Mutating a helical minibinder against the catalytic subunit of molybdopterin synthase

The target, molybdopterin synthase catalytic subunit from Alphaproteobacteria: MIRIQTEPLSPGEWLETFSRDRETTGAVASFTGLTRGGAGIERLVLDAYPGFTETVMEGIEAEARDRFEVQDVLAVHRWGPIGVGEPIIFVAVAAAHRRAAFEACDFLMDQFKVRAPFWKKEEGPDGVRWVEPRLQDHDDLARWAPGTL

The starting binder, 63 residues long: MSIEEIINERYEEAHKEVKKLFSKLMAAGVSLEVILKIHRKLQKEFNDEMKELKELGEEEEKQ

Computed backbone of the complex, before any changes:
Amino acid sequence: MIRIQTEPLSPGEWLETFSRDRETTGAVASFTGLTRGGAGIERLVLDAYPGFTETVMEGIEAEARDRFEVQDVLAVHRWGPIGVGEPIIFVAVAAAHRRAAFEACDFLMDQFKVRAPFWKKEEGPDGVRWVEPRLQDHDDLARWAPGTL
Amino acid sequence: MSIEEIINERYEEAHKEVKKLFSKLMAAGVSLEVILKIHRKLQKEFNDEMKELKELGEEEEKQ
């Protein structure tokens, strides 16, 4: 399931609920992304495109399900104003085996960081700064391209 | 109005326009891949514009 929301994330609670009552699952892998501070940043503001942003992320989930042997996916991305140290994304993957769970979780995060459509700005006492994907984010995406391994 | 206020106002206008455009493209059945390419192009063009405006504002403040 893919969801976006402006409310704070509850990664611990969601991980417990996601893992419960599974009979054929051998592994659950998860990732919680946090908003980092520094350079006078007080918060990050993400502007999403409700409907469209989710549809893109759902397509990415479908790619992960096609590429890896996974049983279930939960991804929740926060948008709106997000304070430093607050969770911005939670991803959980259930699979029969740990390799598929970890790789799919890592794949989803690499894809979401670059392909999920948000406009990002950083806010601080000295003003606003726009944000572009980092060179590392594009390098991480390239790891999953056909013919690079 | 400061350069920074102009930049923020331009950002809000651009995002609103992009939202409208994407709603129309989705309703017309344009593929998600094409819409994503448009988003990346528009975001890059906006960031380049804001960079130029910020540089001009810094030059003016040195006067």
């Amino acid at each position: 399931m893919i969801r976006i929301q402006t409310e704070p994330l509850s990664p611990g609670e969601w991980l417990e609920t996601f893992s419960r009552d599974r009979e054929t699952t051998g592994a659950v892998a998860s990732f919680t992304g946090l908003t980092r501070g520094g350079a006078g940043i007080e918060r990050l503001v993400l502007d999403a495109y409700p409907g469209f942003t989710e549809t893109v992320m759902e397509g990415i989930e479908a790619e992960a399900r096609d590429r890896f042997e996974v049983q279930d996916v939960l991804a929740v991305h926060r948008w709106g104003p997000i304070g430093v140290g607050e969770p911005i994304i939670f991803v959980a993957v259930a699979a029969a085996h740990r390799r598929a769970a970890f790789e799919a979780c890592d794949f989803l995060m690499d894809q979401f960081k670059v392909r999920a459509p948000f406009w990002k700005k950083e806010e601080g006492p000295d003003g606003v700064r726009w944000v572009e994907p980092r060179l590392q984010d594009h390098d991480d995406l390239a790891r999953w391209a056909p013919g690079t391994l | 109005m400061s350069i920074e206020e102009i930049i923020n106002e331009r950002y809000e206008e651009a995002h609103k326009e992009v939202k409208k455009l994407f709603s129309k493209l989705m309703a017309a059945g344009v593929s998600l891949e094409v819409i994503l390419k448009i988003h990346r192009k528009l975001q890059k063009e906006f960031n380049d514009e804001m960079k130029e405006l910020k540089e001009l504002g810094e030059e003016e403040e040195k006067q």

The target site combined helix residues, including Phe52, Val56 and Arg115, with strand residues Asp47, Trp119, Lys121 and Trp130. Loops supplied Tyr49, Pro117, Phe118 and the stretch from Val131 to Pro133. The starting binder could not be placed reliably on the target.

All structures and binding effects described here were computed predictions, and none was measured. Each variant was made from the current lead, initially the starting binder. Residues belong to the binder unless identified as the target's.

Variant 1 combined p.Glu4Gly, p.Ile35Leu and p.His39Ile, and predicted binding was weaker. Position 4 lay in the binder's first helix and the others in its second. Neither design had a dependable placement, so contacts could not explain the decline, and the mutations were dropped.

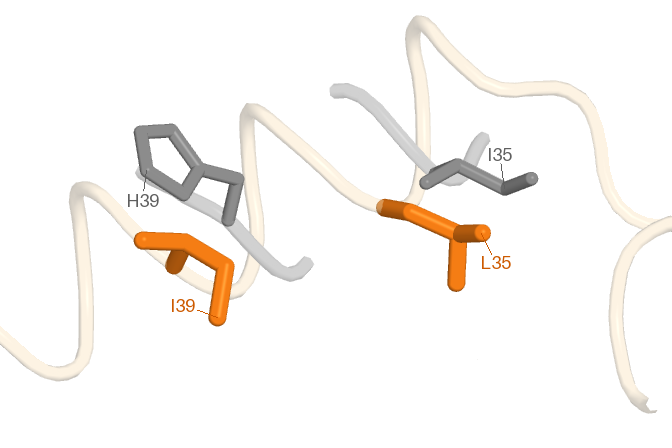
The p.His39Ile and p.Ile35Leu mutations, with the old binder overlaid on the new pose, old side chains gray and new ones orange; target residues, elsewhere blue, are too distant to appear. Each close-up shows one of several predicted models, with close polar atoms joined by dashes; the text counts only contacts that most of the models share.

With p.Val18Leu, p.Leu32Gln and p.Phe46Ala, variant 2 left predicted affinity about the same. These changes across both helices still gave no settled binding mode, and the starting binder remained the current lead.

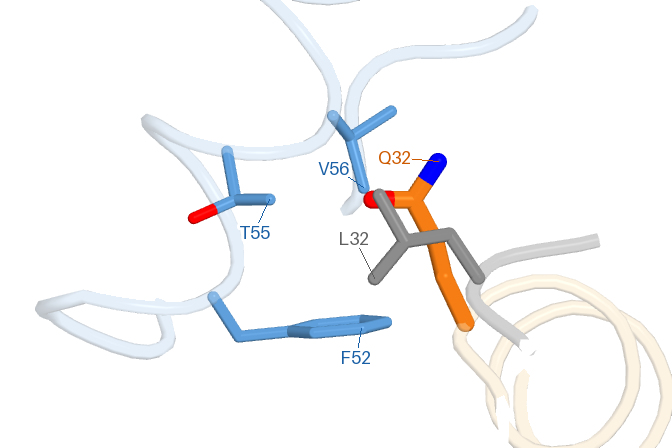
The p.Leu32Gln mutation with target Phe52, Thr55 and Val56.

Variant 3 carried p.Leu32Ala and p.Asn47Phe in helix 2. Predicted binding was far stronger, and it became the current lead. A defined complex emerged, in which Phe47 lay against target Trp130, Val131, Glu132 and Pro133, while Ala32 only grazed target Phe52. A broad nonpolar ring probably suited the tryptophan and proline surfaces better than a small amide, although the two mutations were not tested separately.

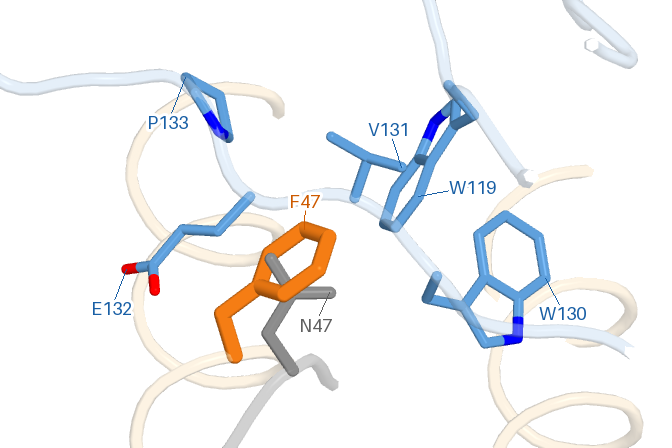
The p.Asn47Phe mutation with target Trp119 and Trp130 through Pro133.

In variant 4, p.Phe22Ile and p.Phe47Tyr made little difference to predicted binding and were not kept. Ile22, in helix 1, preserved the contact with target Tyr49. Tyr47 gained a hydrogen bond to the backbone of target Val131, but both it and Gln43 lost target Pro133, and the salt bridge from Lys51 to target Glu132 disappeared. Gains and losses may have cancelled.

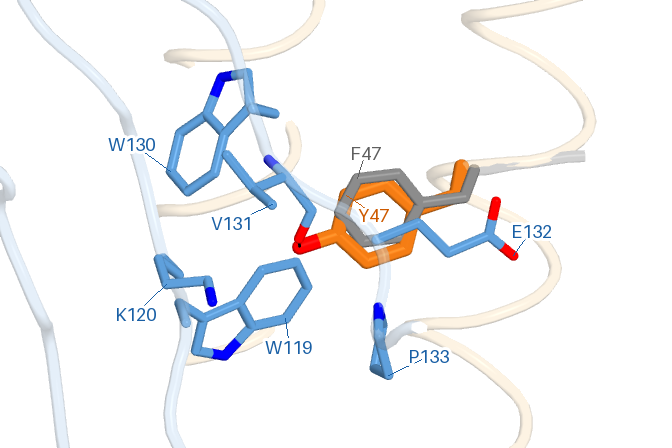
The p.Phe47Tyr mutation with target Trp130, Val131, Glu132 and Pro133.

Variant 5 introduced p.Glu12Leu, p.Phe22Leu and p.Arg40Val; predicted affinity decreased sharply, and it was discarded. Glu12, in helix 1, had formed a salt bridge with target Lys121 and a hydrogen bond to target Trp130. Leucine could supply neither, a plausible source of the loss. Leu22 still met target Tyr49, while Val40 made no lasting contact where Arg40 had sat near the similarly charged target Arg115.

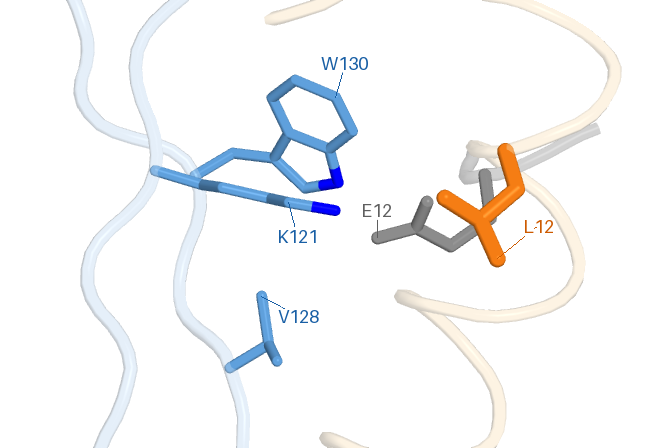
The p.Glu12Leu mutation with target Lys121, Val128 and Trp130.

The mutations of variant 6, p.Met26Asp and p.Phe47Lys, were predicted to weaken binding greatly and were rejected. Met26, in helix 1, had rested against target Phe52, and Phe47 against target Trp130 through Pro133. With charges at both positions, the binder no longer had a reliable placement, perhaps because burying them would cost favorable interactions with water.

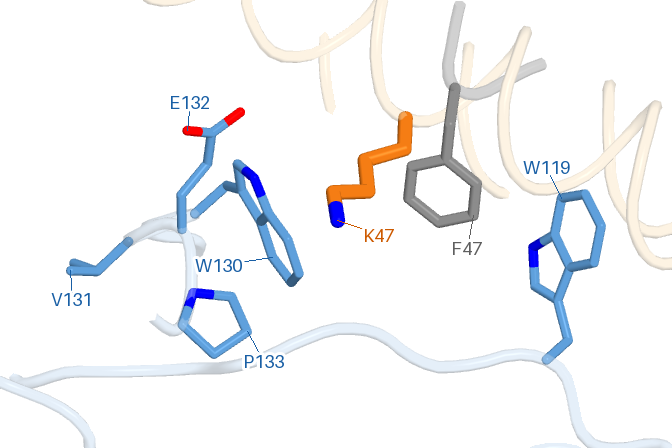
The p.Phe47Lys mutation with target Trp119 and Trp130 through Pro133.

For variant 7, with p.Lys19Val, p.Phe22Leu and p.Leu36Tyr, predicted binding was much weaker, so the current lead stood. Val19 and Leu22 still touched target Tyr49, but valine gave up the lysine's salt bridge to target Asp47 and hydrogen bond to the backbone of target Ala48. Tyr36 exchanged contact with target Pro117 for a hydrogen bond to the backbone of target Arg115. The lost polar bonds, the bulkier ring or the recurring Leu22 could each have contributed.

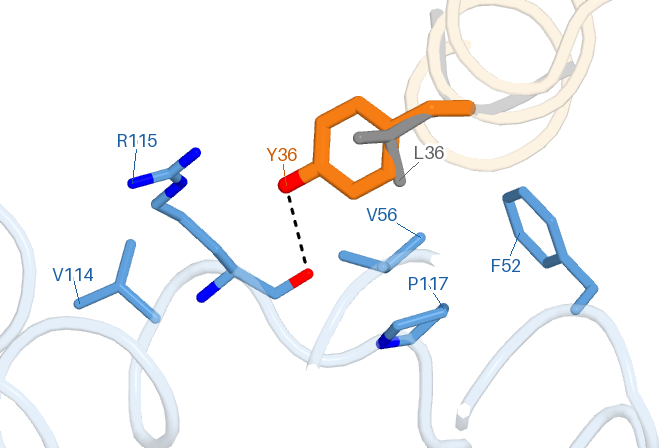
The p.Leu36Tyr mutation with target Phe52, Val56, Arg115 and Pro117.

Variant 8 paired p.Val18Ile with p.Phe46Trp. Predicted affinity was essentially unchanged, and neither was retained. Position 18 switched from target Trp119 to target Tyr49, and Trp46 kept target Trp119 but lost target Trp130. Tyr11 picked up both tryptophans and a hydrogen bond to target Asp47, possibly offsetting hydrogen bonds lost by Glu12 and His15.

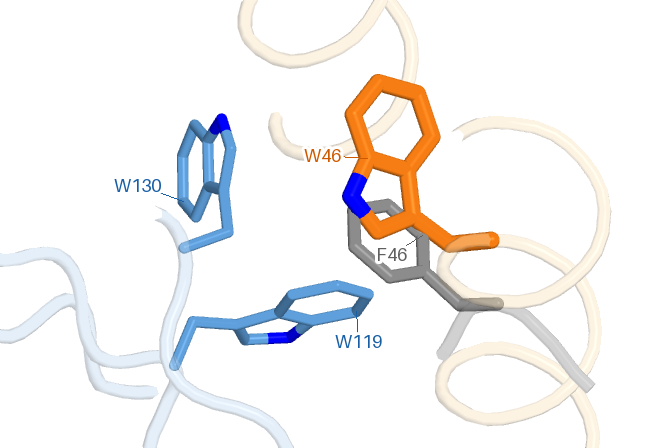
The p.Phe46Trp mutation with target Trp119 and Trp130.

Variant 9 changed helix 2 through p.Gln43Lys and p.Met50Ser, and predicted affinity decreased steeply. Gln43 had hydrogen-bonded to the backbone of target Phe118 while touching target Trp119 and Pro133, and Met50 had leaned on target Trp130. Disturbing both attachments may explain why no convincing complex remained. The pair was abandoned.

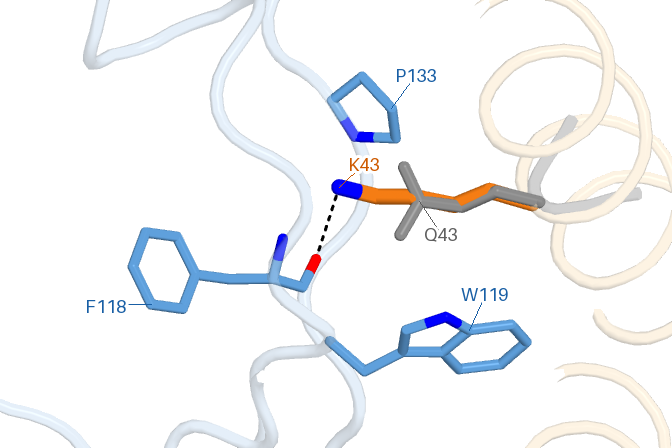
The p.Gln43Lys mutation with target Phe118, Trp119 and Pro133.

Together, p.Tyr11Ala and p.Gln43Glu in variant 10 were predicted to weaken binding substantially and were set aside. Glutamate resembles glutamine in shape, but its side chain cannot donate a hydrogen bond. The bond to target Phe118 vanished, and Glu43 merely brushed target Pro133. Ala11 contacted target Trp130, which Tyr11 had only skimmed, but Glu12 and His15 lost that ring, so either mutation could have mattered.

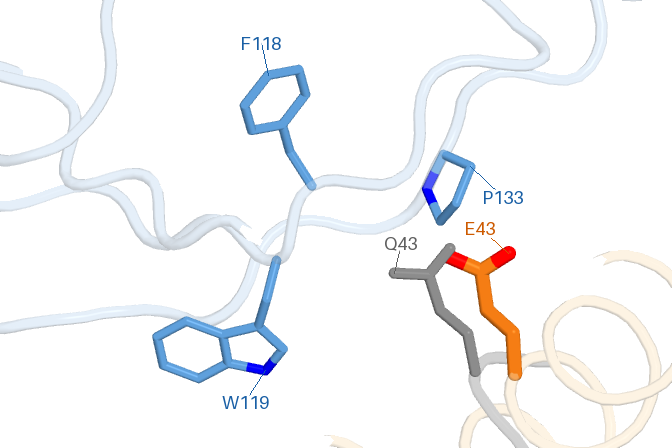
The p.Gln43Glu mutation with target Phe118, Trp119 and Pro133.

Variant 11 contained p.Met26Phe and p.Arg40Gln. Its predicted binding was far weaker, and it was not pursued. Phe26 reached beyond target Phe52 to target Gly51 and Thr55, while Gln40 removed the positive charge near target Arg115. Both changes looked helpful, and the contacts did not explain the result.

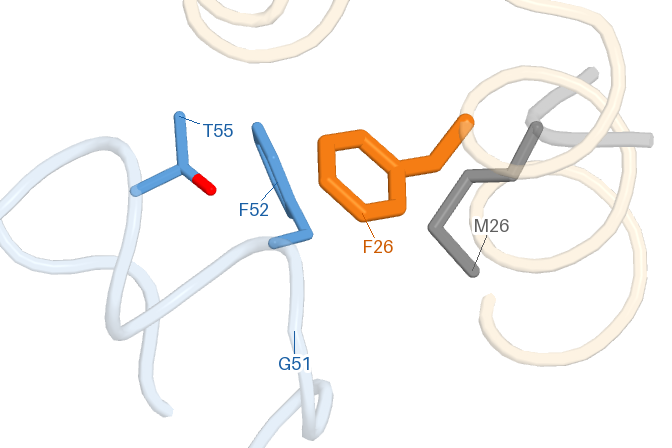
The p.Met26Phe mutation with target Gly51, Phe52 and Thr55.

In variant 12, p.Val18Ala and p.Glu55Lys were predicted to strengthen binding, and both entered the current lead. Ala18 touched target Tyr49 instead of target Trp119. Tyr11 engaged target Trp119 and Trp130 and hydrogen-bonded to target Asp47, as Glu12 and His15 lost hydrogen bonds. Variant 8 had shown the same rearrangement without benefit, so it was not a sufficient explanation. Lys55, in helix 2, made no persistent target contact, although an effect of its charge could not be excluded.

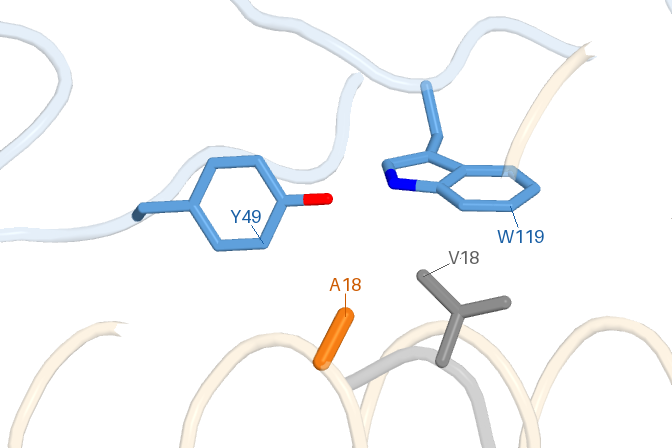
The p.Val18Ala mutation with target Tyr49 and Trp119.

Variant 13 brought p.Lys37Glu and p.Gln43Lys; predicted affinity decreased, and both were dropped. Position 37 stayed clear of the target, and this time Lys43 preserved the bond to target Phe118 and the contact with target Trp119, consistent with lysine's ability to donate hydrogen bonds. His15 lost its contact with target Trp119, but the cause of the decline was unclear.

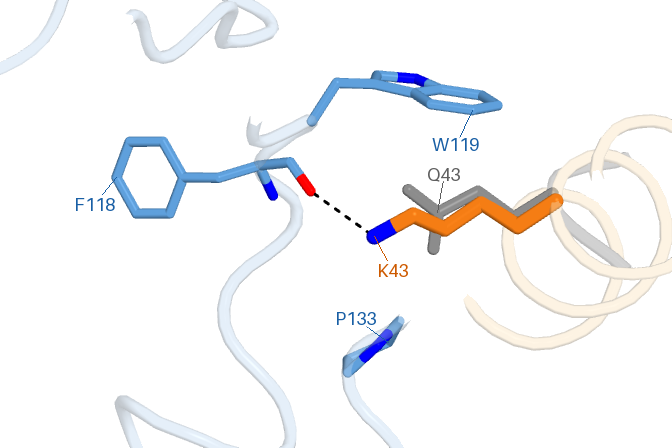
The p.Gln43Lys mutation beside target Phe118, Trp119 and Pro133.

With p.Phe22Val, p.Phe46Val and p.Phe47Glu, variant 14 had weaker predicted binding and was rejected. Val22 maintained contact with target Tyr49 and Phe52. However, Val46 lost target Trp119 and Trp130, and Glu47 left target Trp130 through Glu132, scarcely reaching target Pro133. Hydrogen bonds gained along helix 1 apparently could not make up for the missing rings.

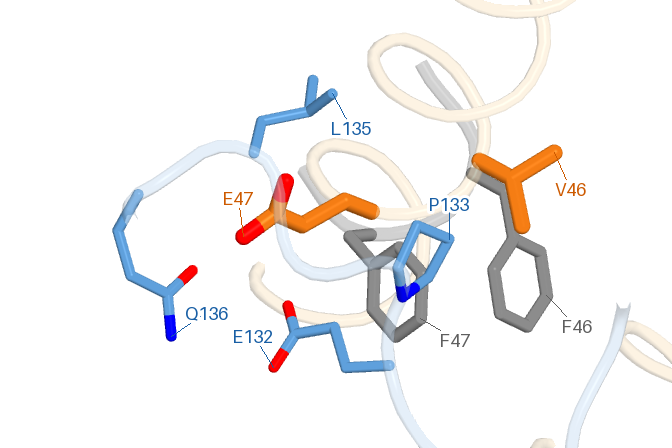
The p.Phe47Glu and p.Phe46Val mutations with target Glu132, Pro133, Leu135 and Gln136, the old binder overlaid on the new pose.

Variant 15, comprising p.Ile7Lys, p.Phe46Val and p.Phe47Ile, was predicted to weaken binding and left the current lead in place. Lys7 touched target Trp130, as isoleucine had. Val46 retained only target Trp119 and Ile47 only target Glu132. Hydrophobic character alone therefore seemed insufficient, since these shorter, branched side chains lacked the reach of phenylalanine.

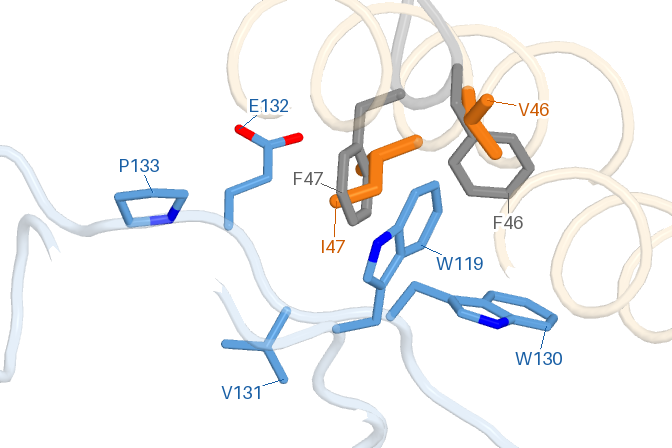
The p.Phe47Ile and p.Phe46Val mutations with target Trp119 and Trp130 through Pro133.

Variant 16 combined p.Asn8Glu, p.His39Phe and p.Met50Leu. Predicted affinity increased, making it the current lead. Position 8, in helix 1, traded contact with target Trp130 for the salt bridge to target Lys121 previously made by Glu12. Phe39 lost the histidine's hydrogen bond to target Tyr49 but stayed against target Tyr49, Pro117 and Trp119, whose rings may have preferred a less polar neighbor. Leu50 touched target Trp130 more lightly than methionine had. No single mutation could be credited.

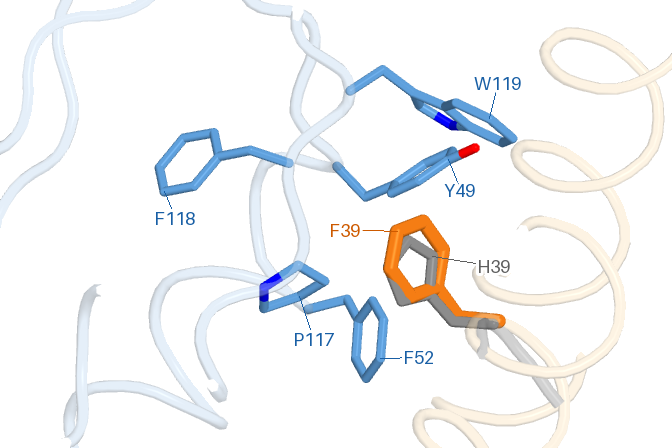
The p.His39Phe mutation with target Tyr49, Phe52, Pro117 and Trp119.

After p.Glu4Arg, p.Phe22Arg and p.Phe46Leu in variant 17, predicted binding was much weaker, and the set was discarded. The binder lost its defined position. Glu4 had made no stable contact, so likelier causes were the charge replacing Phe22 against target Tyr49 and Phe52, and the removal of the Phe46 ring from target Trp119 and Trp130.

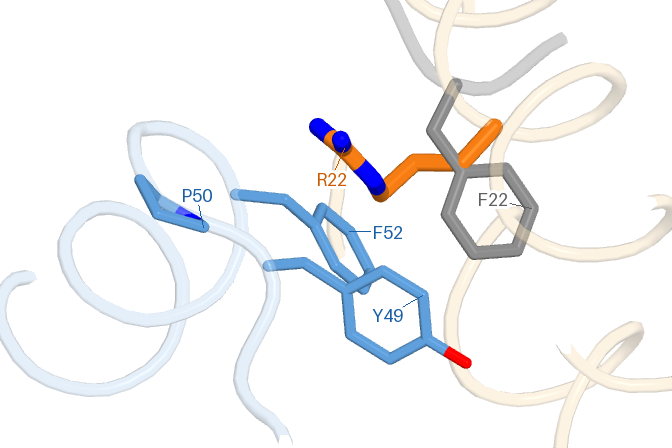
The p.Phe22Arg mutation with target Tyr49, Pro50 and Phe52.

Variant 18 carried p.Leu36Asp and p.Leu50Asn; predicted affinity held roughly steady, and neither was adopted. Asp36 kept target Phe52 but lost target Pro117, and Asn50 gave up a marginal contact with target Trp130. New interactions of Glu8 with target Trp130 and Phe39 with target Phe52 may have compensated.

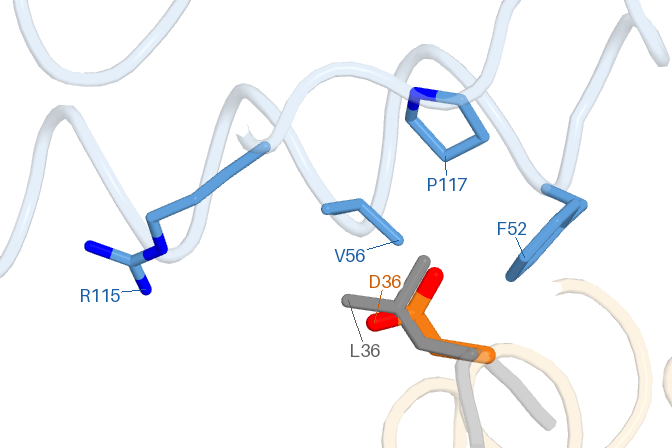
The p.Leu36Asp mutation with target Phe52, Val56, Arg115 and Pro117.

In variant 19, p.Lys19Ala and p.Glu60Leu left predicted binding much as it was and were not kept. Alanine preserved the contact with target Tyr49, and position 60, in helix 2, stayed outside the interface. Lys19 no longer bridged to target Asp47 in the current lead, which may explain the contrast with variant 7.

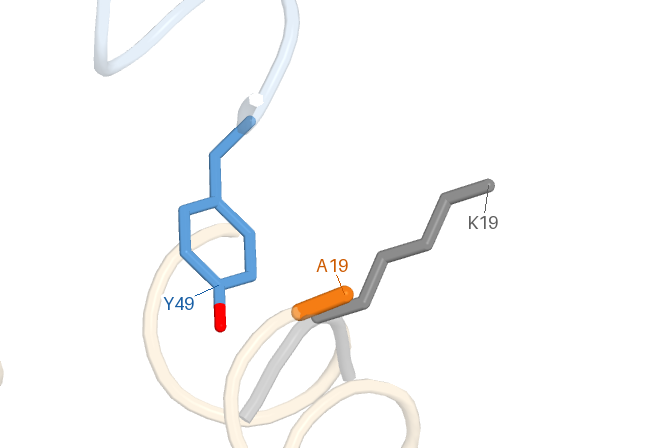
The p.Lys19Ala mutation with target Tyr49.

Variant 16 was the best design overall, with a confidently modelled interface and far stronger predicted binding than the start. It carried p.Asn8Glu, p.Val18Ala, p.Leu32Ala, p.His39Phe, p.Asn47Phe, p.Met50Leu and p.Glu55Lys.

Its sequence: MSIEEIIEERYEEAHKEAKKLFSKLMAAGVSAEVILKIFRKLQKEFFDELKELKKLGEEEEKQ

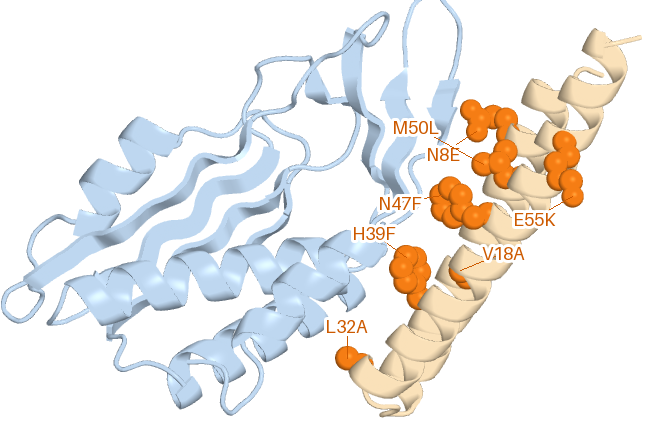
The whole final complex, with the target pale blue, the binder pale orange and side chains that differ from the start as orange spheres.

The predictions favored a binder that met this target's rings with rings of its own. On helix 2, these were Phe47 along target Trp130 through Pro133, Phe46 against target Trp119 and Trp130, and Phe39 among target Tyr49, Pro117 and Trp119. Tyrosine at 47 and tryptophan at 46 were tolerated. Phe22, Met26, Ile35 and Leu36 gave target Phe52 a nonpolar cover, while His15, Ala18, Lys19 and Phe22 lined target Tyr49. The favored polar partners were glutamine at 43 for the backbone of target Phe118, tyrosine at 11 for target Asp47, glutamate at 8 or 12 for target Lys121, and lysine at 51 for target Glu132.

The predictions disfavored variants with charges at 22, 26, 43 or 47, or with smaller aliphatic residues replacing the interface rings at 46 and 47. Both variants lacking Arg40 also fared poorly, despite its apparent repulsion from target Arg115. Positions 19, 36 and 50 were more forgiving in the best design. Because every variant contained several mutations, these preferences applied most firmly to the combinations modelled.